Substitutions in an antibody Fv against a DUF302 domain-containing protein

The target is a DUF302 domain-containing protein from Verrucomicrobiota.

Target sequence: MNNQQTSPNPDSPVFSRTTSTPADATAARLMEVAKENGFGTLHSYDLKQILTSKGFPQTKACHVLEVCNPAQASKVLAADYGMNIMLPCRISVYEDDGKTVIAMARPASLIGLFAPKAELQAVAREVESTMVKIIEDTAGGS

Starting Fv, numbered sequentially along each chain: VH: QVQLVQSGAEVKKPGASVKVSCKASGYTFSDSYMSWVRQAPGQGLEWMGVIWNIGITLYAQKLQGRVTMTTDTSTSTAYMELRSLRSDDTAVYYCARLHRTYFDVWGQGTTVTVSS VL: DIQMTQSPSSLSASVGDRVTITCRASEDIIDFLSWYQQKPGKAPKLLIYASDYLYTGVPSRFSGSGSGTDFTLTISSLQPEDFATYYCQQAFFPITFGQGTKLEIK

All structures and outcomes here are computed predictions, and none has been checked by experiment.

Round 1. VL Y53F/F93Y ranks far worse than the starting design. VL Tyr53 hydrogen-bonds to target Glu32 through a hydroxyl that Phe lacks. VL Phe93 rests against target Pro70, Ala71 and Ser74, where an added hydroxyl may fit poorly. The variant has no reliable binding pose, so either explanation is tentative, and the start remains the current lead.

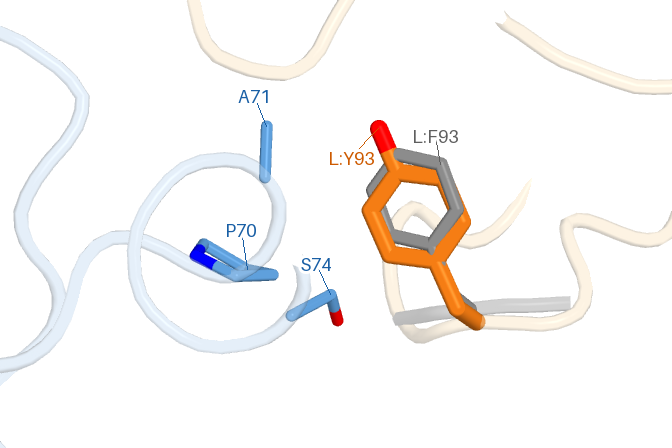
VL F93Y overlaid on the earlier pose near target Pro70, Ala71 and Ser74, with the old side chain gray, the new one orange and target residues blue. Throughout, dashed lines are the polar contacts of just the one model drawn; some don't hold up in repeat predictions, and the text doesn't count them.

Round 2. With VH W52Y/I56F, the modelled interface deteriorates sharply. In CDR-H2, Trp52 donates a hydrogen bond to the target Ala71 backbone and lies against Ser74, Lys75 and Ala78, while Ile56 meets target Ala78, Ala79 and Glu119. Two reshaped side chains may no longer match this helical surface, though no dependable pose emerges to show how.

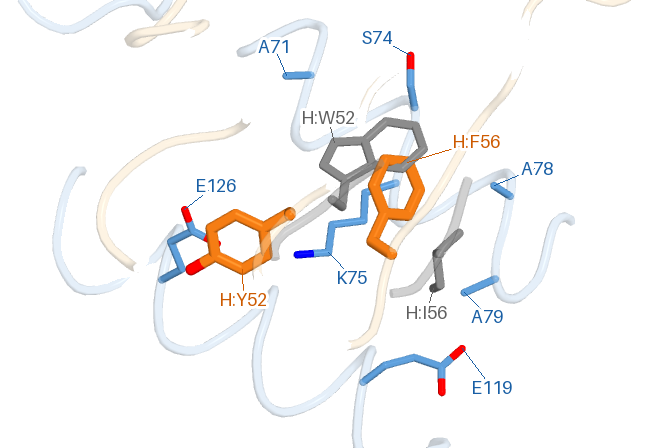
VH W52Y/I56F with target Ala71, Ser74, Lys75, Ala78, Ala79, Glu119 and Glu126.

Round 3. VL Y49R/D52W brings a large predicted loss. VL Tyr49, a framework residue, only grazes target Glu36, but VL Asp52 forms a salt bridge with target Lys35. Trading that charge for a bulky ring is a plausible cost, although the variant cannot be placed with confidence. Both substitutions are dropped.

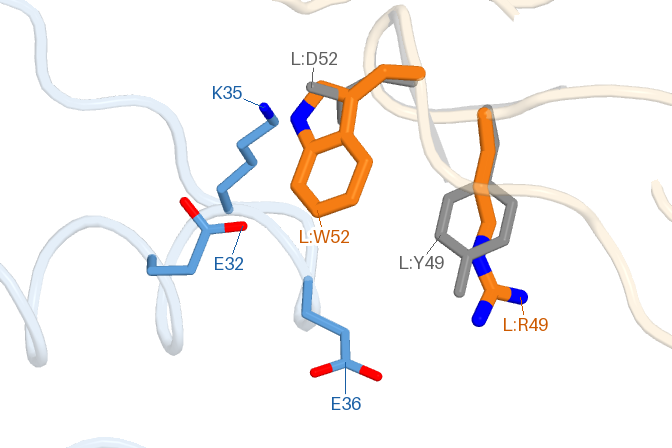
VL Y49R/D52W superimposed on the earlier pose beside target Glu32, Lys35 and Glu36.

Round 4. VH Y33F/R100S is predicted to be severely damaging. Phe cannot make the hydrogen bond from VH Tyr33 to target Glu126. Ser is probably too short to replace Arg100 of CDR-H3, which bonds to target Asn37 and the Glu36 backbone. The pose becomes uncertain, and the two effects cannot be separated.

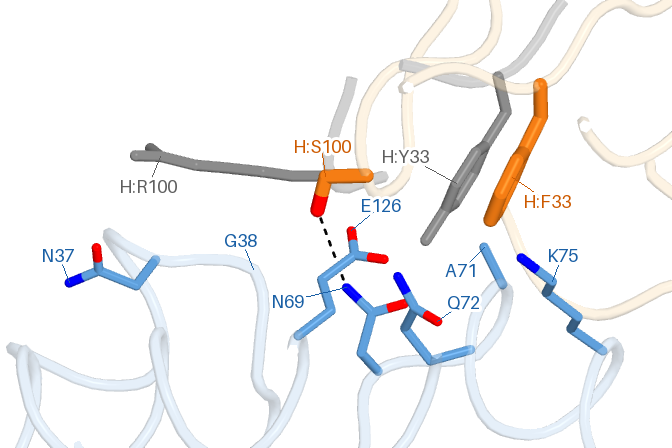
VH Y33F/R100S with target Asn37, Gly38, Asn69, Ala71, Gln72, Lys75 and Glu126.

Round 5. VL F32Y/F93L ranks far below the current lead. VL Phe32 sits on target Phe39, Gly40 and Pro70, a largely nonpolar patch that may have no place for a hydroxyl. Leu at VL 93 also gives up a flat ring beside that proline. No convincing pose remains to test either idea.

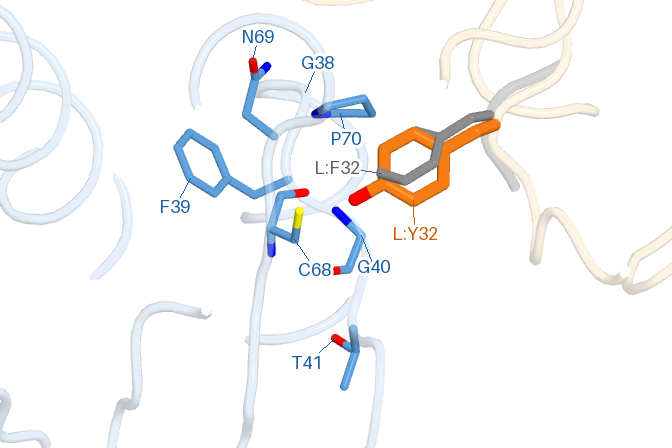
VL F32Y laid onto the earlier pose near target residues 38–41 and 68–70.

Round 6. VH N53Q with VL Y53R gives a predicted loss. VL Arg53 forms salt bridges with target Glu32 and Glu36, though it also approaches the like-charged Lys35. Meanwhile, VH Gln53 loses the hydrogen bond that Asn made to target Lys75, and neighboring VH Trp52 loses its bond to the target Ala71 backbone. Disruption of CDR-H2 may outweigh the new charge pairs. The start is still the current lead.

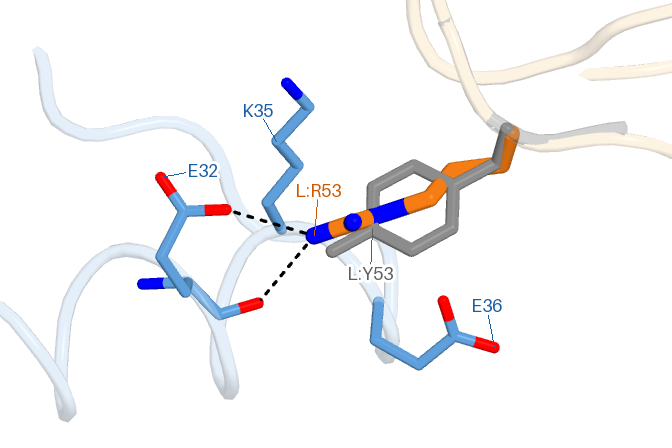
VL Y53R with target Glu32, Lys35 and Glu36.

Round 7. The modelled interface deteriorates badly with VL D31N/F92R. VL Asp31 lies against target Lys35, and Asn removes its complementary charge. VL Phe92 covers target Pro70, a nonpolar ring that offers Arg no charge partner. Both are possible costs, but the variant yields no trustworthy pose.

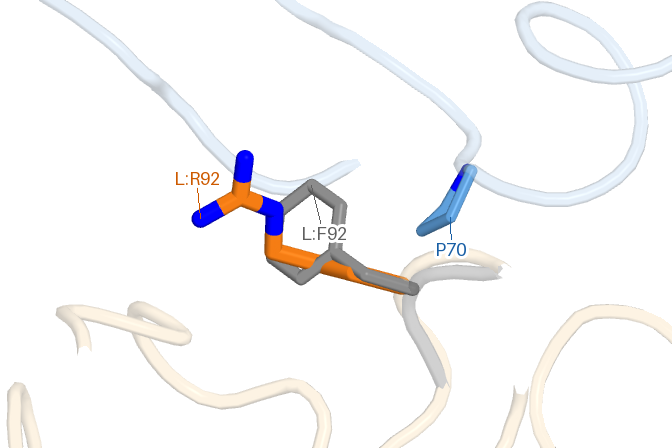
VL F92R overlaid on the earlier pose beside target Pro70.

Round 8. VH R100K with VL Y53R ranks better and becomes the current lead. VH Lys100 gives up the hydrogen bond to target Asn37 but retains the one to the Glu36 backbone, along with packing on Asn37 and Gly38. VL Arg53 again pairs with target Glu32 and Glu36, and VL Tyr49 gains a hydrogen bond to Glu36. The salt bridges may help now that VH Asn53 is intact, though neither substitution is tested alone.

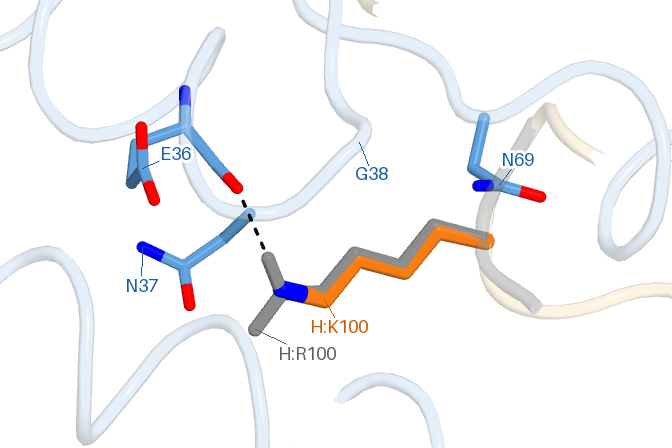
VH R100K with target Glu36, Asn37, Gly38 and Asn69.

Round 9. VL D31G/F32Y is predicted to be highly damaging and is discarded. Gly removes the VL side chain that meets target Lys35, while Tyr again brings a hydroxyl to the patch around target Phe39, Gly40 and Pro70. The pose is unreliable, as in round 5. Their shared F32Y is suspect, but each pairs it with another substitution.

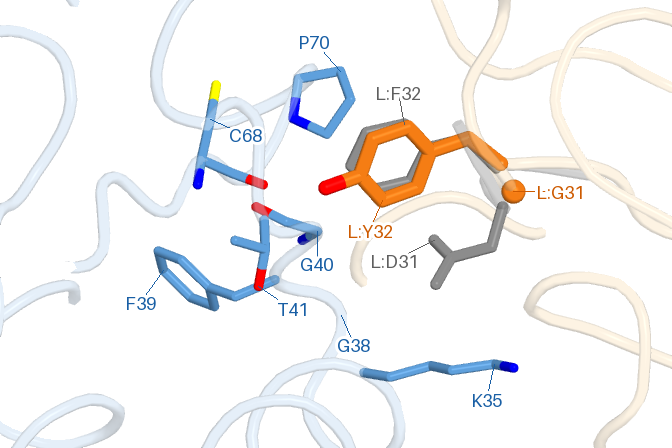
VL D31G/F32Y superimposed on the earlier pose near target Lys35, residues 38–41, Cys68 and Pro70.

Round 10. The modelled interface improves with VH W52F/L58T, and both are carried forward. VH Phe52 lacks the Trp hydrogen bond but packs against target Ala71, Ser74 and Lys75. VH Thr58 brushes target Ala78, whereas Leu had no consistent contact. The VH Lys100 backbone also gains a hydrogen bond to target Asn69, so the smaller side chains may let VH settle more favorably.

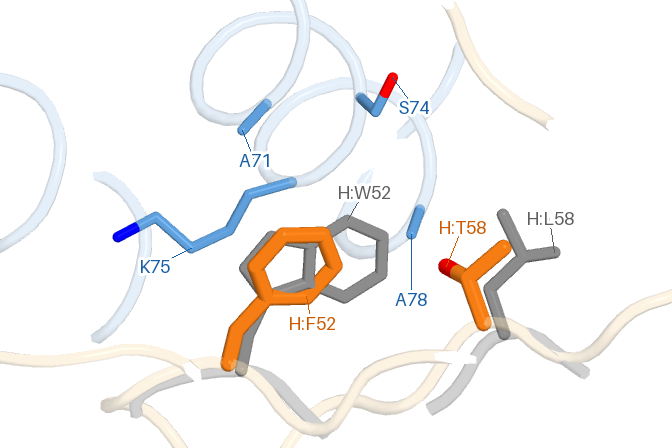
VH W52F/L58T with target Ala71, Ser74, Lys75 and Ala78.

Round 11. VL D31H/Y49W delivers a predicted gain and becomes the current lead. VL His31 lies against target Lys35 as Asp did, so a negative charge is apparently dispensable here. VL Trp49 keeps the packing on target Glu36 but loses the hydrogen bond. Larger rings might cover these long side chains better, but the contacts do not clearly explain the gain.

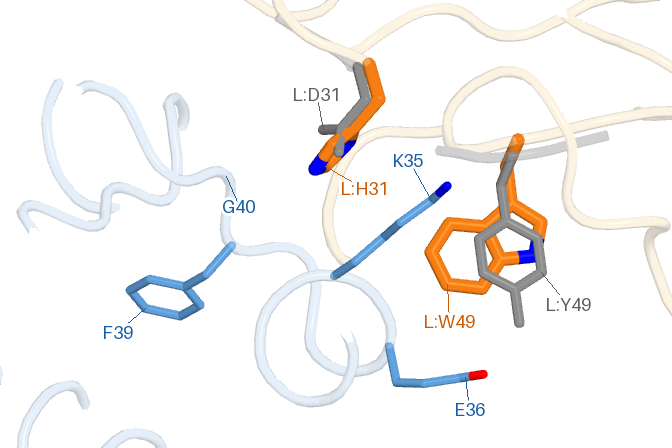
VL D31H/Y49W with target Lys35, Glu36, Phe39 and Gly40.

Round 12. VH F52G with VL I30M ranks far worse. Gly strips away the ring lying on target Ser74 and Lys75 and may loosen CDR-H2. Met replaces the branched VL Ile30 against target Leu42 with a more flexible chain. Losing the ring seems the larger disturbance, but without a credible pose that remains an inference.

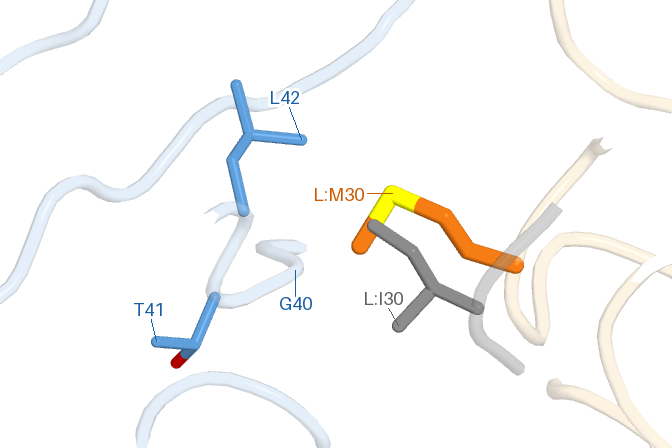
VL I30M with target Gly40, Thr41 and Leu42.

Round 13. VH Y33L/I56L produces a predicted loss. In the current lead, VH Tyr33 packs against target Ala71 and Lys75 and hydrogen-bonds to Lys75. Leu scarcely reaches either and cannot form the bond. VH Leu56 preserves the contacts with target Ala78 and Ala79, which points to position 33 as the likelier cause.

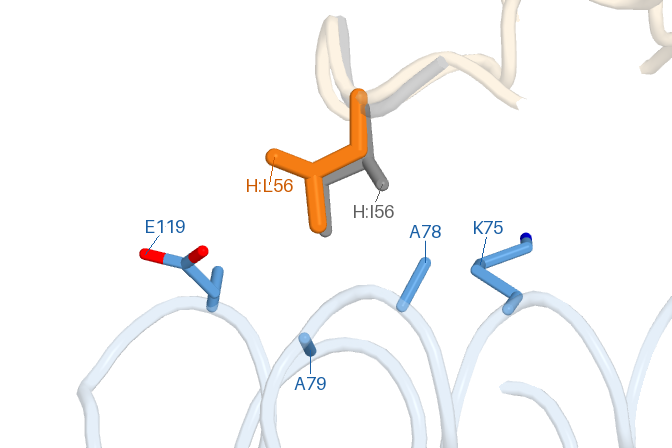
VH I56L with target Lys75, Ala78, Ala79 and Glu119.

Round 14. With VH I56M/T58L, the modelled interface deteriorates. VH Met56 adds target Lys75 to its contacts with Ala78 and Ala79, while the restored VH Leu58 only skims target Ser74 and Ala78. However, VH Phe52 loses its packing on target Ser74, and the VH Lys100 backbone loses its bond to target Asn69. The longer side chains may shift VH out of position, and neither is kept.

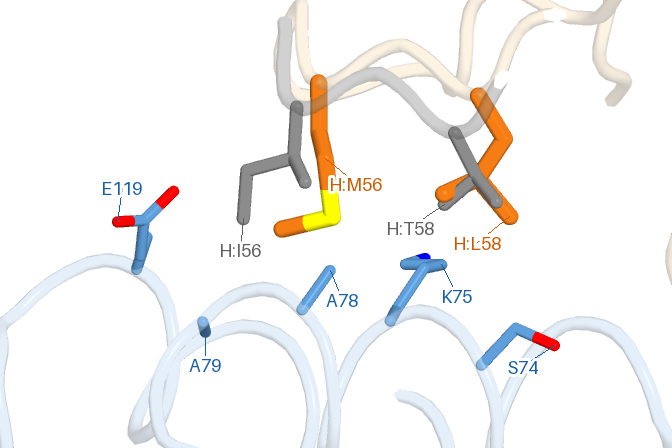
VH I56M/T58L with target Ser74, Lys75, Ala78, Ala79 and Glu119.

Round 15. VH I54A with VL F92L is predicted to be tolerated, ranking about level with the current lead, which stays. VH Ala54 loses Ile's contact with target Lys75, but VH Ile56 takes it up and VH Thr58 gains a hydrogen bond to target Ser74, perhaps compensating. VL Leu92 covers target Pro70 as Phe did.

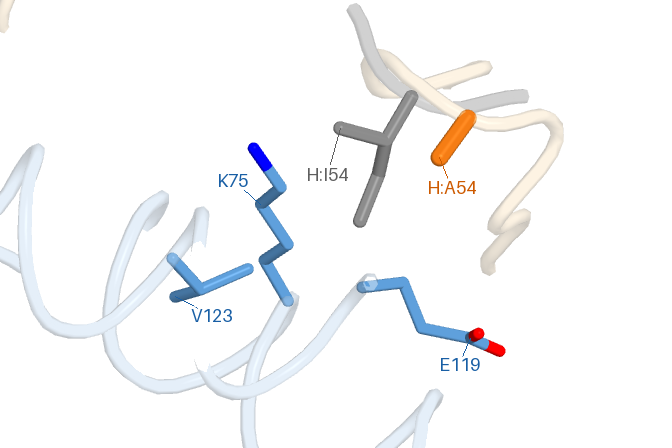
VH I54A with target Lys75, Glu119 and Val123.

The best design overall comes from round 11 and carries VH W52F/L58T/R100K and VL D31H/Y49W/Y53R. It ranks far better than the start, and its interface is predicted with confidence.

Final Fv: VH: QVQLVQSGAEVKKPGASVKVSCKASGYTFSDSYMSWVRQAPGQGLEWMGVIFNIGITTYAQKLQGRVTMTTDTSTSTAYMELRSLRSDDTAVYYCARLHKTYFDVWGQGTTVTVSS VL: DIQMTQSPSSLSASVGDRVTITCRASEDIIHFLSWYQQKPGKAPKLLIWASDRLYTGVPSRFSGSGSGTDFTLTISSLQPEDFATYYCQQAFFPITFGQGTKLEIK

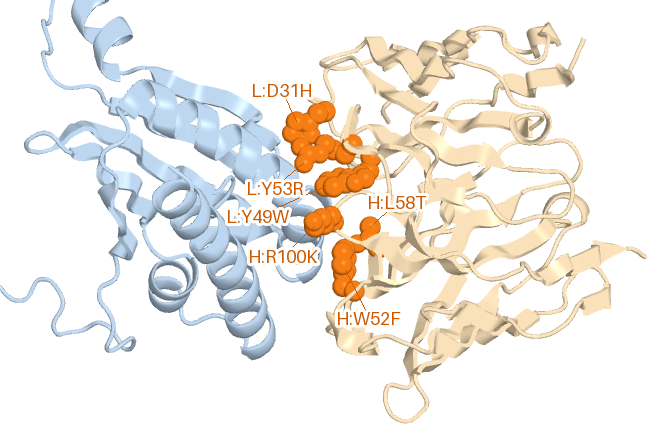
The final complex, with the target pale blue, the binder pale orange and side chains that differ from the start as orange spheres.

Because substitutions come in pairs, advice on any single position is provisional. Along the target helix from Ala71 to Ala79, the predictions favor Tyr at VH 33 and Asn at VH 53 to hydrogen-bond with target Lys75, Phe at VH 52 for packing, and compact Ile and Thr at VH 56 and 58. VH 54 appears more forgiving. At VH 100, a long, positive side chain suits the target backbone near Glu36, with Lys in the best design.

Around target Glu32, Lys35 and Glu36, the predictions favor complementary charges, Asp at VL 52 and Arg at VL 53, flanked by His at VL 31 and Trp at VL 49. The target surface formed by Phe39, Gly40, Leu42 and Pro70 is best matched by nonpolar side chains: Ile at VL 30, Phe at VL 32 and Phe or Leu at VL 92, with Phe at VL 93 alongside. The predictions argue against adding hydroxyls or charge to this patch, removing the salt bridge to target Lys35, lengthening VH 53, 56 or 58, or cutting VH 33, 52 or 100 down to small side chains.